Q: How does a small helical protein grip a surface where greasy side chains, which favor burial, lie among polar and charged ones that need partners once water is displaced? That is the problem at this site on an LXG domain-containing protein from Lysinibacillus.

The target sequence is: MYSIANFKILVDKQAEIDKIYQQCTHIIESTVTPKLQAEVDRLLKLIEDKLSKQGFTVTKTSTGLIANYQEATINVDKHSKNLEEWFYINLNSYAKDQVGIVLDMSPIMMPRISNQLDGYTDIIEQMTDTLKQAKSLQKACTNPTFIYKTQGNKVFQSAQDVVDYYFQA

The starting minibinder, 72 residues long, is: MTEEEMREKIRRVMKELAEKYLDDPDPGAVLTVYASNLSPPYLLAFGKAADPEEMRALVRREFLEARARLRR

Predicted complex (target, then binder):
């Protein structure tokens, strides 16, 4: 049970949170998505350039690229969903890994989809934290940076680091 | 994650909360916080904000249905 004053505070915070997330949809469409595509193009270009310099014949595909050198085949294929861009990297049948380009969320403490939301003793404090998280997410979407991560959760800060990891001469 | 997978996770959590708050006459604040905490993962998974009224209604509906089943 909440006082009328506390109820008004909850309603005001909820409305502000809702507004921020609605604004994030626009920001994602206008800023995050185009910049994510630019990161994809940069990664594929760096891979193409690296492998061409190493003597591979590189062919662009609709979902990535294929590089051939004699019987050696390297296949880089996009298989993304949602707001992340993932690529299978296959070296014939010898190695298979995945690398993903994801929005850098390191300055943001994100709630999990989980059953761990029990035990609240001060709902206004929790809504205040949620509002703080919403503002941080909006800021991250407005000025997005991306990280690169593998299936095993190794993290790289640039497309060049990914190329160096997978395709070092 | 699909929307269907997220709804199933929500349903599972609401069953657990219904067990915990079986005799609580006013769990609405907990449900409101849970619904609000779904917005960031929804936005990141689907690239758009969920309708906040629909999310709150979904959470409340699933909780009340789960609690009604437990109270039989």
């Amino acid at each position: 049970m909440y006082s009328i004053a506390n109820f008004k505070i909850l309603v005001d915070k909820q409305a502000e949170i809702d507004k921020i997330y609605q604004q994030c949809t626009h920001i994602i469409e206008s800023t995050v998505t185009p910049k994510l595509q630019a990161e994809v193009d940069r990664l594929l270009k760096l891979i193409e350039d690296k492998l061409s310099k190493q003597g591979f014949t590189v062919t662009k595909t609709s979902t990535g690229l294929i590089a051939n050198y004699q019987e050696a085949t390297i296949n880089v294929d996009k298989h993304s969903k949602n707001l992340e861009e993932w690529f299978y990297i296959n070296l014939n049948s010898y190695a298979k890994d995945q690398v993903g380009i994801v929005l850098d969320m390191s300055p943001i403490m994100m709630p999990r989809i989980s059953n761990q939301l029990d035990g609240y003793t001060d709902i206004i404090e929790q809504m205040t934290d949620t509002l703080k998280q919403a503002k941080s997410l909006q800021k991250a979407c407005t000025n997005p940076t991306f990280i690169y991560k593998t299936q095993g959760n190794k993290v790289f800060q640039s497309a060049q680091d990914v190329v160096d990891y997978y395709f070092q001469a | 994650m699909t929307e269907e997978e997220m709804r199933e996770k929500i349903r599972r959590v609401m069953k657990e909360l219904a067990e915990k708050y079986l005799d609580d006459p006013d769990p609405g604040a907990v449900l409101t916080v849970y619904a609000s905490n779904l917005s960031p993962p929804y936005l990141l998974a689907f690239g758009k904000a969920a309708d906040p009224e629909e999310m709150r209604a979904l959470v409340r509906r699933e909780f009340l249905e789960a609690r009604a089943r437990l109270r039989r």

A: It has to match both shape and chemistry, across the target's helices and the loops beside them. We can compare a ranked series of variants, each made from the best so far, which we call the working design. All the structures and shifts in binding here are computed, not measured.

Q: The first round is M1L. Is this variant worse at binding the target than the starting design?

A: No, it is predicted to be equivalent. Neither methionine nor leucine makes a lasting target contact from this loop at the binder's N-terminus. The start remains the working design.

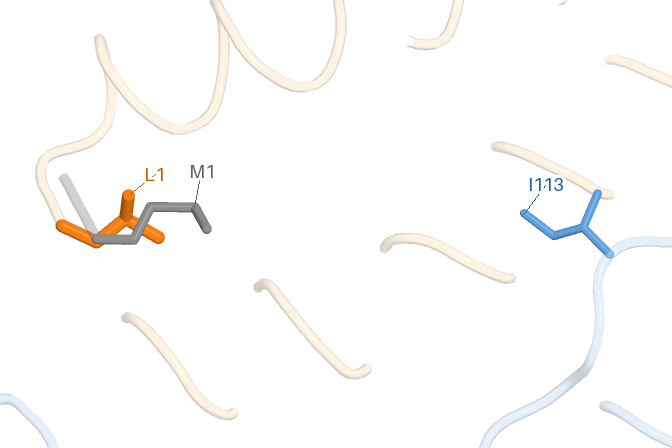
M1L is shown with target I113, with the old side chain in gray, the new one in orange and the target in blue. The close-ups each come from a single predicted structure, whose polar contacts are dashed; a bond that most other predictions lack is treated as absent in the text.

Q: Would you expect V33A with L43Q to help the binder engage the target?

A: No, the pair should hinder engagement, and it is dropped. In binder helix 2, V33 rests against target I123, Q126 and M127, and L43 against target C24, I28 and L137. The variant cannot be placed reliably. Shrinking one hydrophobic side chain and making the other polar could each be costly.

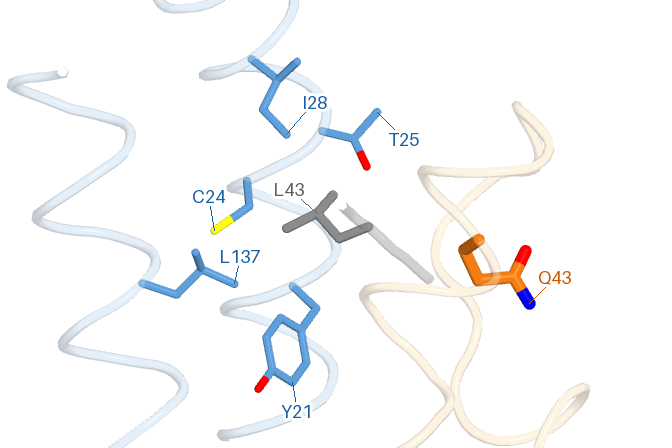
L43Q is laid onto the earlier design's pose, beside target Y21, C24, I28 and L137.

Q: What is the impact of V30L on binding strength?

A: Predicted binding strength increases. Valine, in helix 2, only grazes target L117 and I123, whereas leucine settles against target Y120 and I123. Its extra carbon probably supplies the reach this hydrophobic patch requires. Binder S36 also gains a hydrogen bond to target Q14, and binder P40 meets target P111. V30L is carried forward.

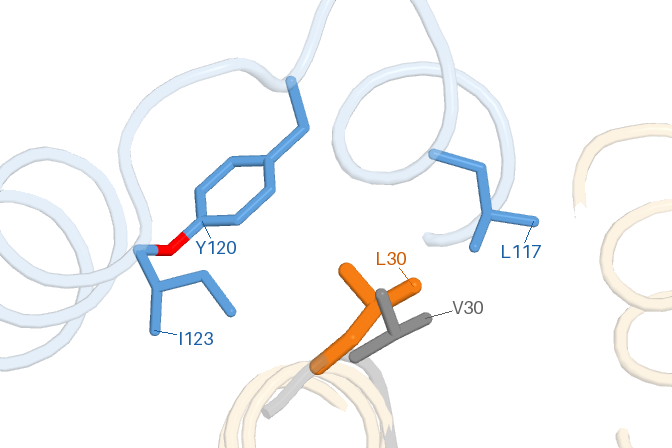
V30L is shown with target L117, Y120 and I123.

Q: Is the A45Q variant worse at binding than the working design?

A: No, it is computed to be about equal. Alanine at the end of helix 2 skims target N82 and L83. Glutamine makes a backbone hydrogen bond to N82, but the bond from binder S36 to target Q14 disappears, perhaps offsetting it. A45 stays.

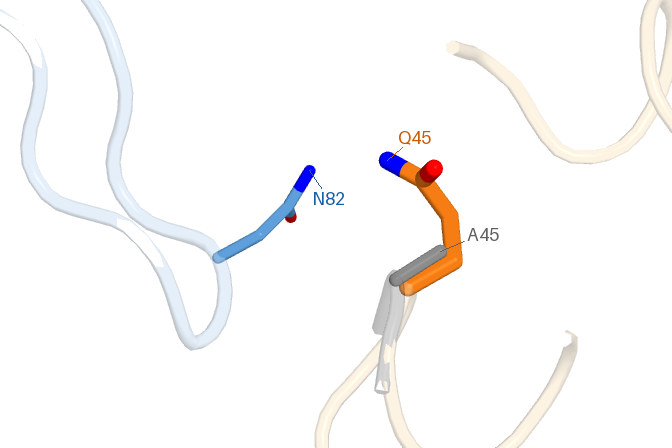
A45Q is shown with target N82.

Q: Should P40R help the binder engage?

A: Yes, it is predicted to help greatly. Proline in helix 2 contacts target Y21, M110 and P111. Arginine lies along target Y21, I108 and Q133 and hydrogen-bonds to Q133, so a long nonpolar stem with a polar tip seems to suit this mixed surface. Other contacts shift too: binder K20, for example, trades its salt bridge with target D118 for packing against target I113. P40R joins the working design.

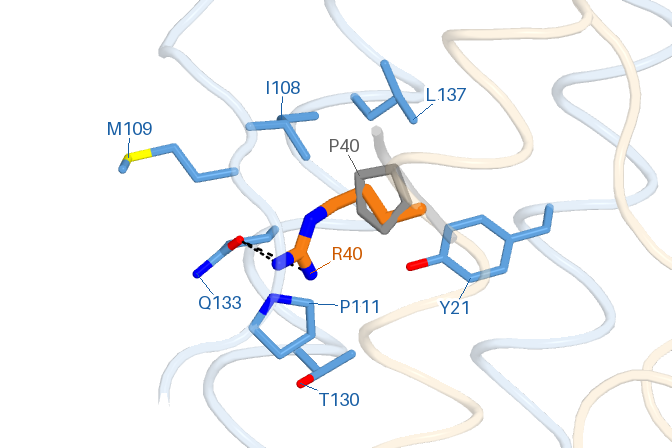
P40R is shown with target Y21, I108, P111 and Q133.

Q: What does L17I do to binding strength?

A: Modelled binding strength is unaffected. Both isomers reach target I113 from helix 1, apparently serving equally well, and L17 is retained.

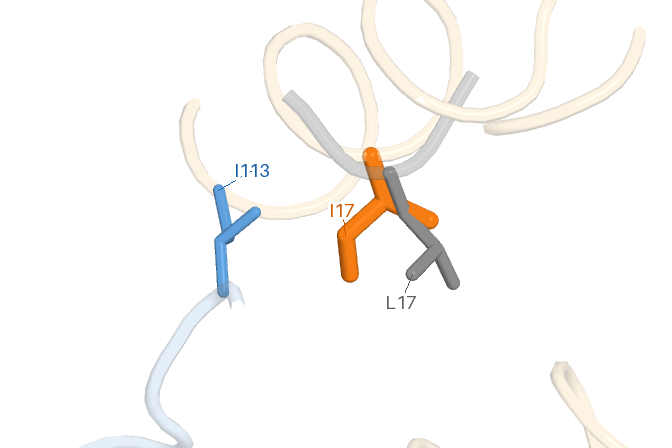
L17I is shown with target I113.

Q: Is a variant with L43M and K48P worse at binding?

A: Yes, it is predicted to be far worse, and neither change is kept. Binder L43 nestles among target Y21, C24, I28 and L137, while K48, in the following loop, leans on target T25. No dependable arrangement emerges for the variant. Proline may restrict the loop's backbone, but this round cannot separate the changes.

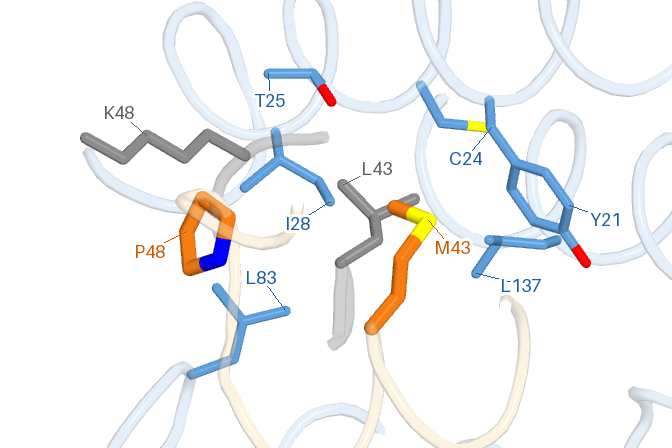
L43M and K48P are shown with target Y21, C24, T25, I28 and L137.

Q: Would you expect A45W with K48Q to aid engagement?

A: No, they should hinder it severely, so the working design stands. Binder A45 has a backbone hydrogen bond to target N82 in that design, and binder K48 touches target T25. The variant's contacts are uncertain. A bulky tryptophan might crowd the helix end, though losing the lysine could also matter.

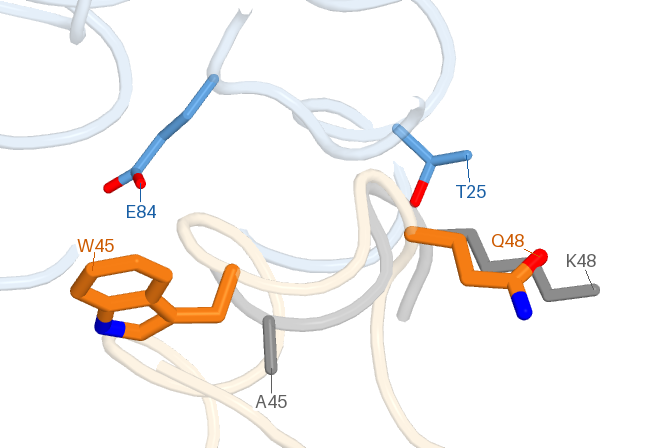
A45W and K48Q are shown with target T25 and E84.

Q: How do P52I and R56Y together affect binding strength?

A: Predicted strength falls sharply, and both are discarded. In helix 3, P52 sits against target D18, while R56 contacts target Q14 and forms a salt bridge with D18. Tyrosine cannot replace that positive charge, which is a plausible cause, but the variant has no trustworthy placement and P52I may contribute.

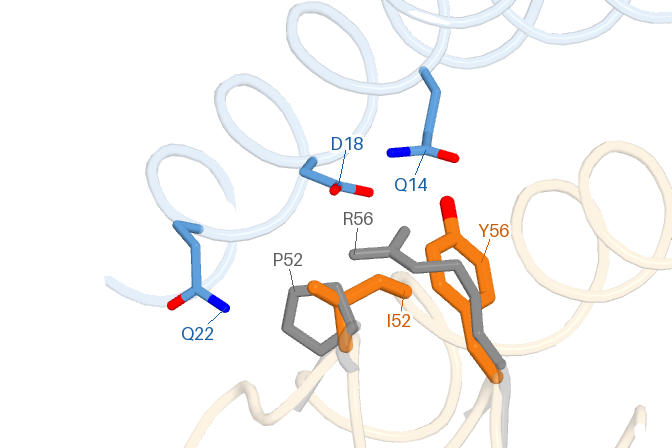
R56Y and P52I are laid onto the earlier design's pose, beside target Q14, D18 and Q22.

Q: Does V33M with R40S bind worse than the working design?

A: Yes, it is computed to be worse. Methionine keeps the valine's contacts with target Q126 and M127 and adds L117 and I123. Serine still touches target Y21, but gives up the arginine's hold on I108 and Q133, hydrogen bond included. Binder Y34 and N37 also lose target P111. The shorter side chain at 40 may cost more than methionine adds, although neither change is isolated. Neither is kept.

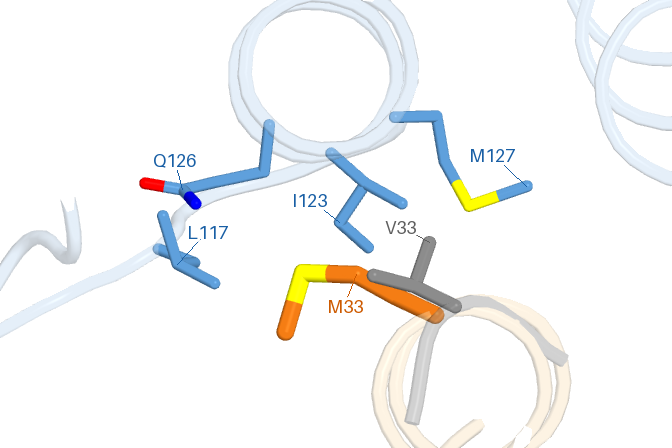
V33M is shown with target L117, I123, Q126 and M127.

Q: Would P41E help the binder engage the target?

A: Yes, it should help, and it is carried forward. The direct contacts do not explain why: proline lies against target M110, which glutamate hardly reaches. Binder L44 does gain contact with target L137. Removing a proline, which lacks a backbone amide hydrogen, may let helix 2 settle more favorably.

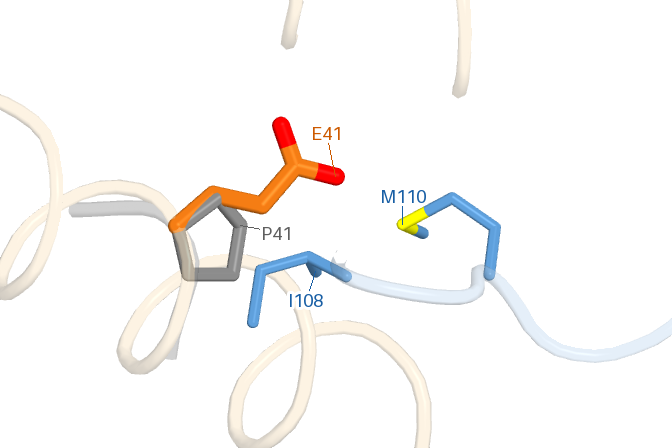
P41E is shown with target I108 and M110.

Q: What is the impact of A29T with R40Y?

A: Predicted binding strength is essentially unchanged. Early in helix 2, alanine contacts target Y2 and I123, whereas threonine meets target L10. Tyrosine at 40 covers target Y21, Q133 and L137, just as arginine does in the working design, suggesting that another long side chain can serve there. A29 and R40 stay.

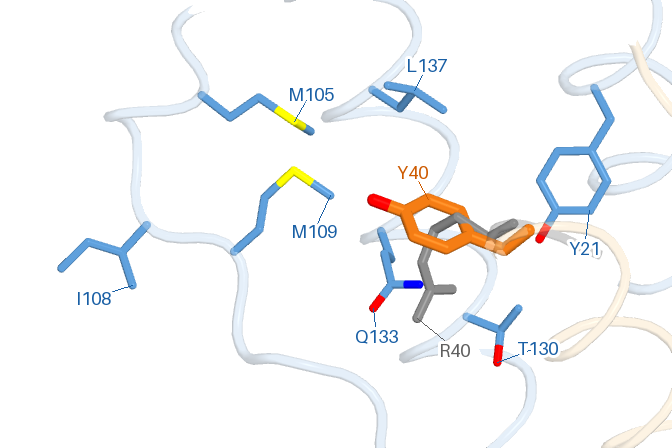
R40Y is shown with target Y21, I108, Q133 and L137.

Q: Is the variant with R40W and L43Y worse at binding?

A: Yes, far worse by prediction, and it is set aside. Binder R40 and L43 share target Y21 and L137, so aromatic rings at both positions might compete for space. With no reliable model of the bound variant, this pair cannot show which change is responsible.

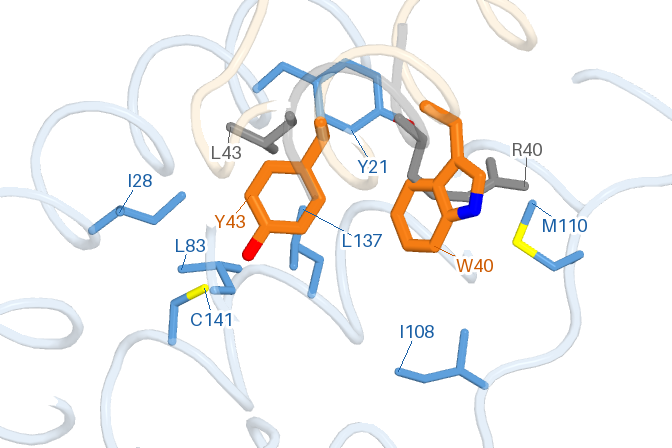
R40W and L43Y are shown with target Y21, I28, I108 and L137.

Q: Would you expect L43Y alone to help?

A: No, it should strongly hinder engagement. Leucine fits among target Y21, C24, I28 and L137, while the tyrosine variant finds no convincing fit. Its rigid ring and hydroxyl probably suit this nonpolar pocket poorly. That could account for the previous round without R40W being at fault. L43 stays.

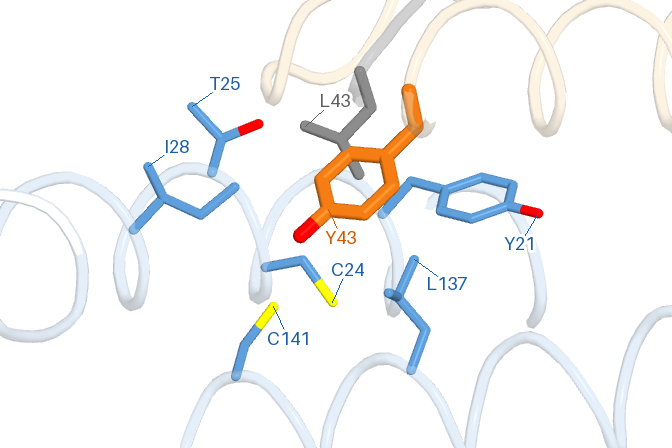
L43Y is shown with target Y21, C24, I28, L137 and C141.

Q: How does A49M affect binding strength?

A: Computed strength is about the same. Both residues, in the loop after helix 2, touch target Y21 and Q22 and make a backbone hydrogen bond to target T25. Methionine also reaches target D18, a charged partner that presumably offers it little. A49 is retained.

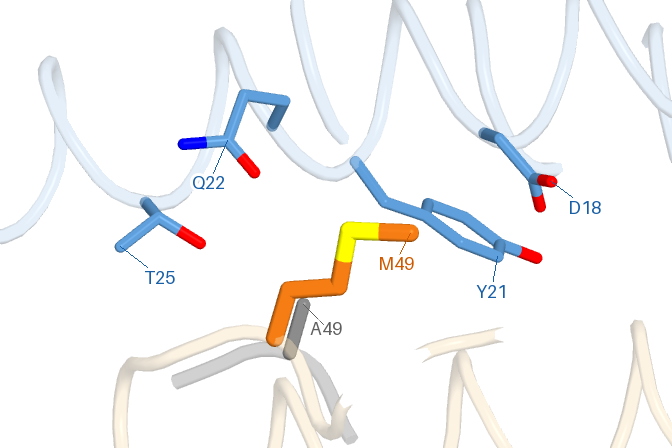
A49M is shown with target D18, Y21, Q22 and T25.

Q: Is T32A with S36L worse at binding than the working design?

A: No, it is predicted to be better. In helix 2, T32 contacts target Q14 and M127, while alanine merely brushes Q14. A turn along, leucine preserves the serine's backbone hydrogen bond to target Y21 and adds packing against target Q14, I17 and M127. The binder's own Y21 also gains target I113 and L117. Leucine plausibly buries more nonpolar surface while alanine makes room, but the credit belongs to the pair, and both are kept.

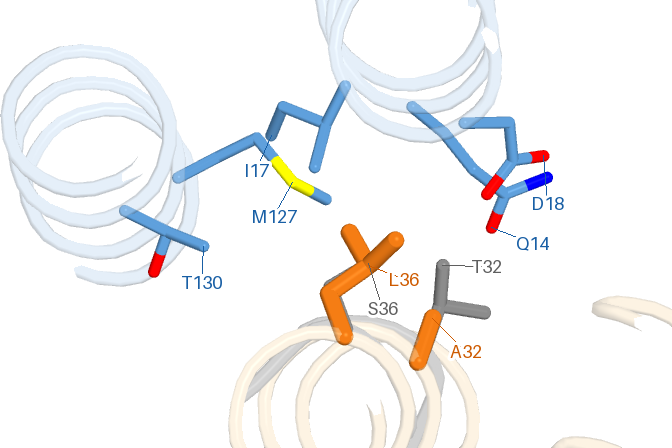
S36L and T32A are shown with target Q14, I17 and M127.

Q: Should L43W help engagement?

A: No, it is expected to hinder it greatly, so leucine remains. Where this variant sits is unclear, but tryptophan is probably too large for the space leucine fills between target Y21, C24, I28 and L137.

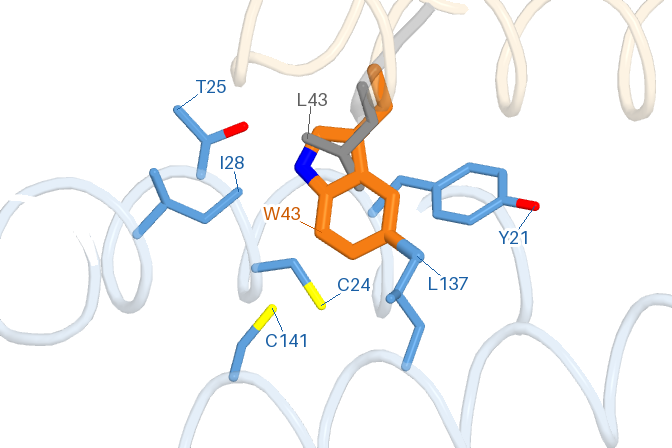
L43W is shown with target Y21, C24, I28, L137 and C141.

Q: What does L43M alone do to binding strength?

A: Predicted strength is unaffected, and L43 stays. Methionine contacts the same target residues, Y21, C24, I28 and L137, and binder R40 gains a hydrogen bond to target Y21. A flexible nonpolar chain near leucine's size appears to fit. This points toward K48P in the earlier pairing with L43M, although the working design has changed since then.

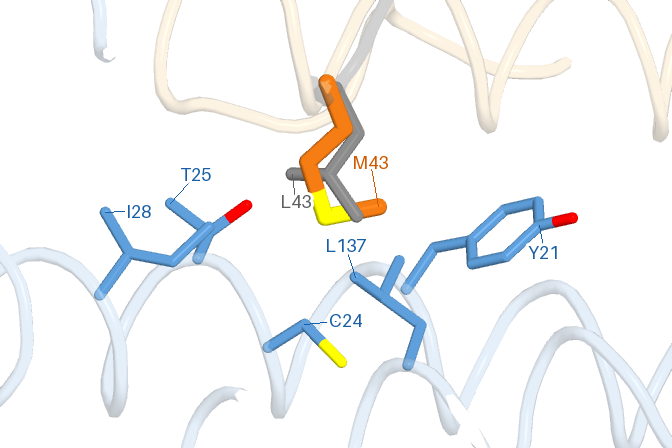
L43M is shown with target Y21, C24, I28 and L137.

Q: Which design ranks best overall?

A: The one carrying V30L, T32A, S36L, P40R and P41E. It is predicted to bind far better than the start, and its interface is modelled with confidence.

Its sequence is: MTEEEMREKIRRVMKELAEKYLDDPDPGALLAVYALNLSREYLLAFGKAADPEEMRALVRREFLEARARLRR

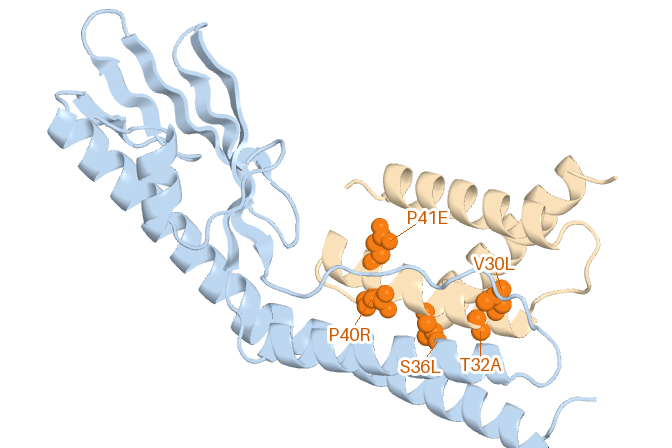
The whole final complex has the target in pale blue and the binder in pale orange, with side chains that differ from the start as orange spheres.

Q: So what does this target want from a binder?

A: The predictions favor an interface carried by helix 2, with medium-sized hydrophobic side chains along it. Binder L30 covers target L117 and I123, V33 meets target P111, Q126 and M127, and L36, paired with a small alanine at 32, reaches target I17 and M127. Binder position 43 does best with leucine or methionine against target Y21, C24, I28 and L137.

They also favor a long side chain at binder position 40, spanning target Y21 and Q133: arginine, or possibly tyrosine. Glutamate is preferred to proline at 41. Polar contacts complete the modelled interface, with binder N37 hydrogen-bonded to target T130, the A49 backbone bonded to target T25, and R56 paired with target D18.

The clearest things to avoid on the binder are tyrosine or tryptophan at 43 and proline at 40 or 41. The predictions also disfavor V33A with L43Q, V33M with R40S, L43M with K48P, A45W with K48Q, and P52I with R56Y, though those warnings apply to the pairs as a whole.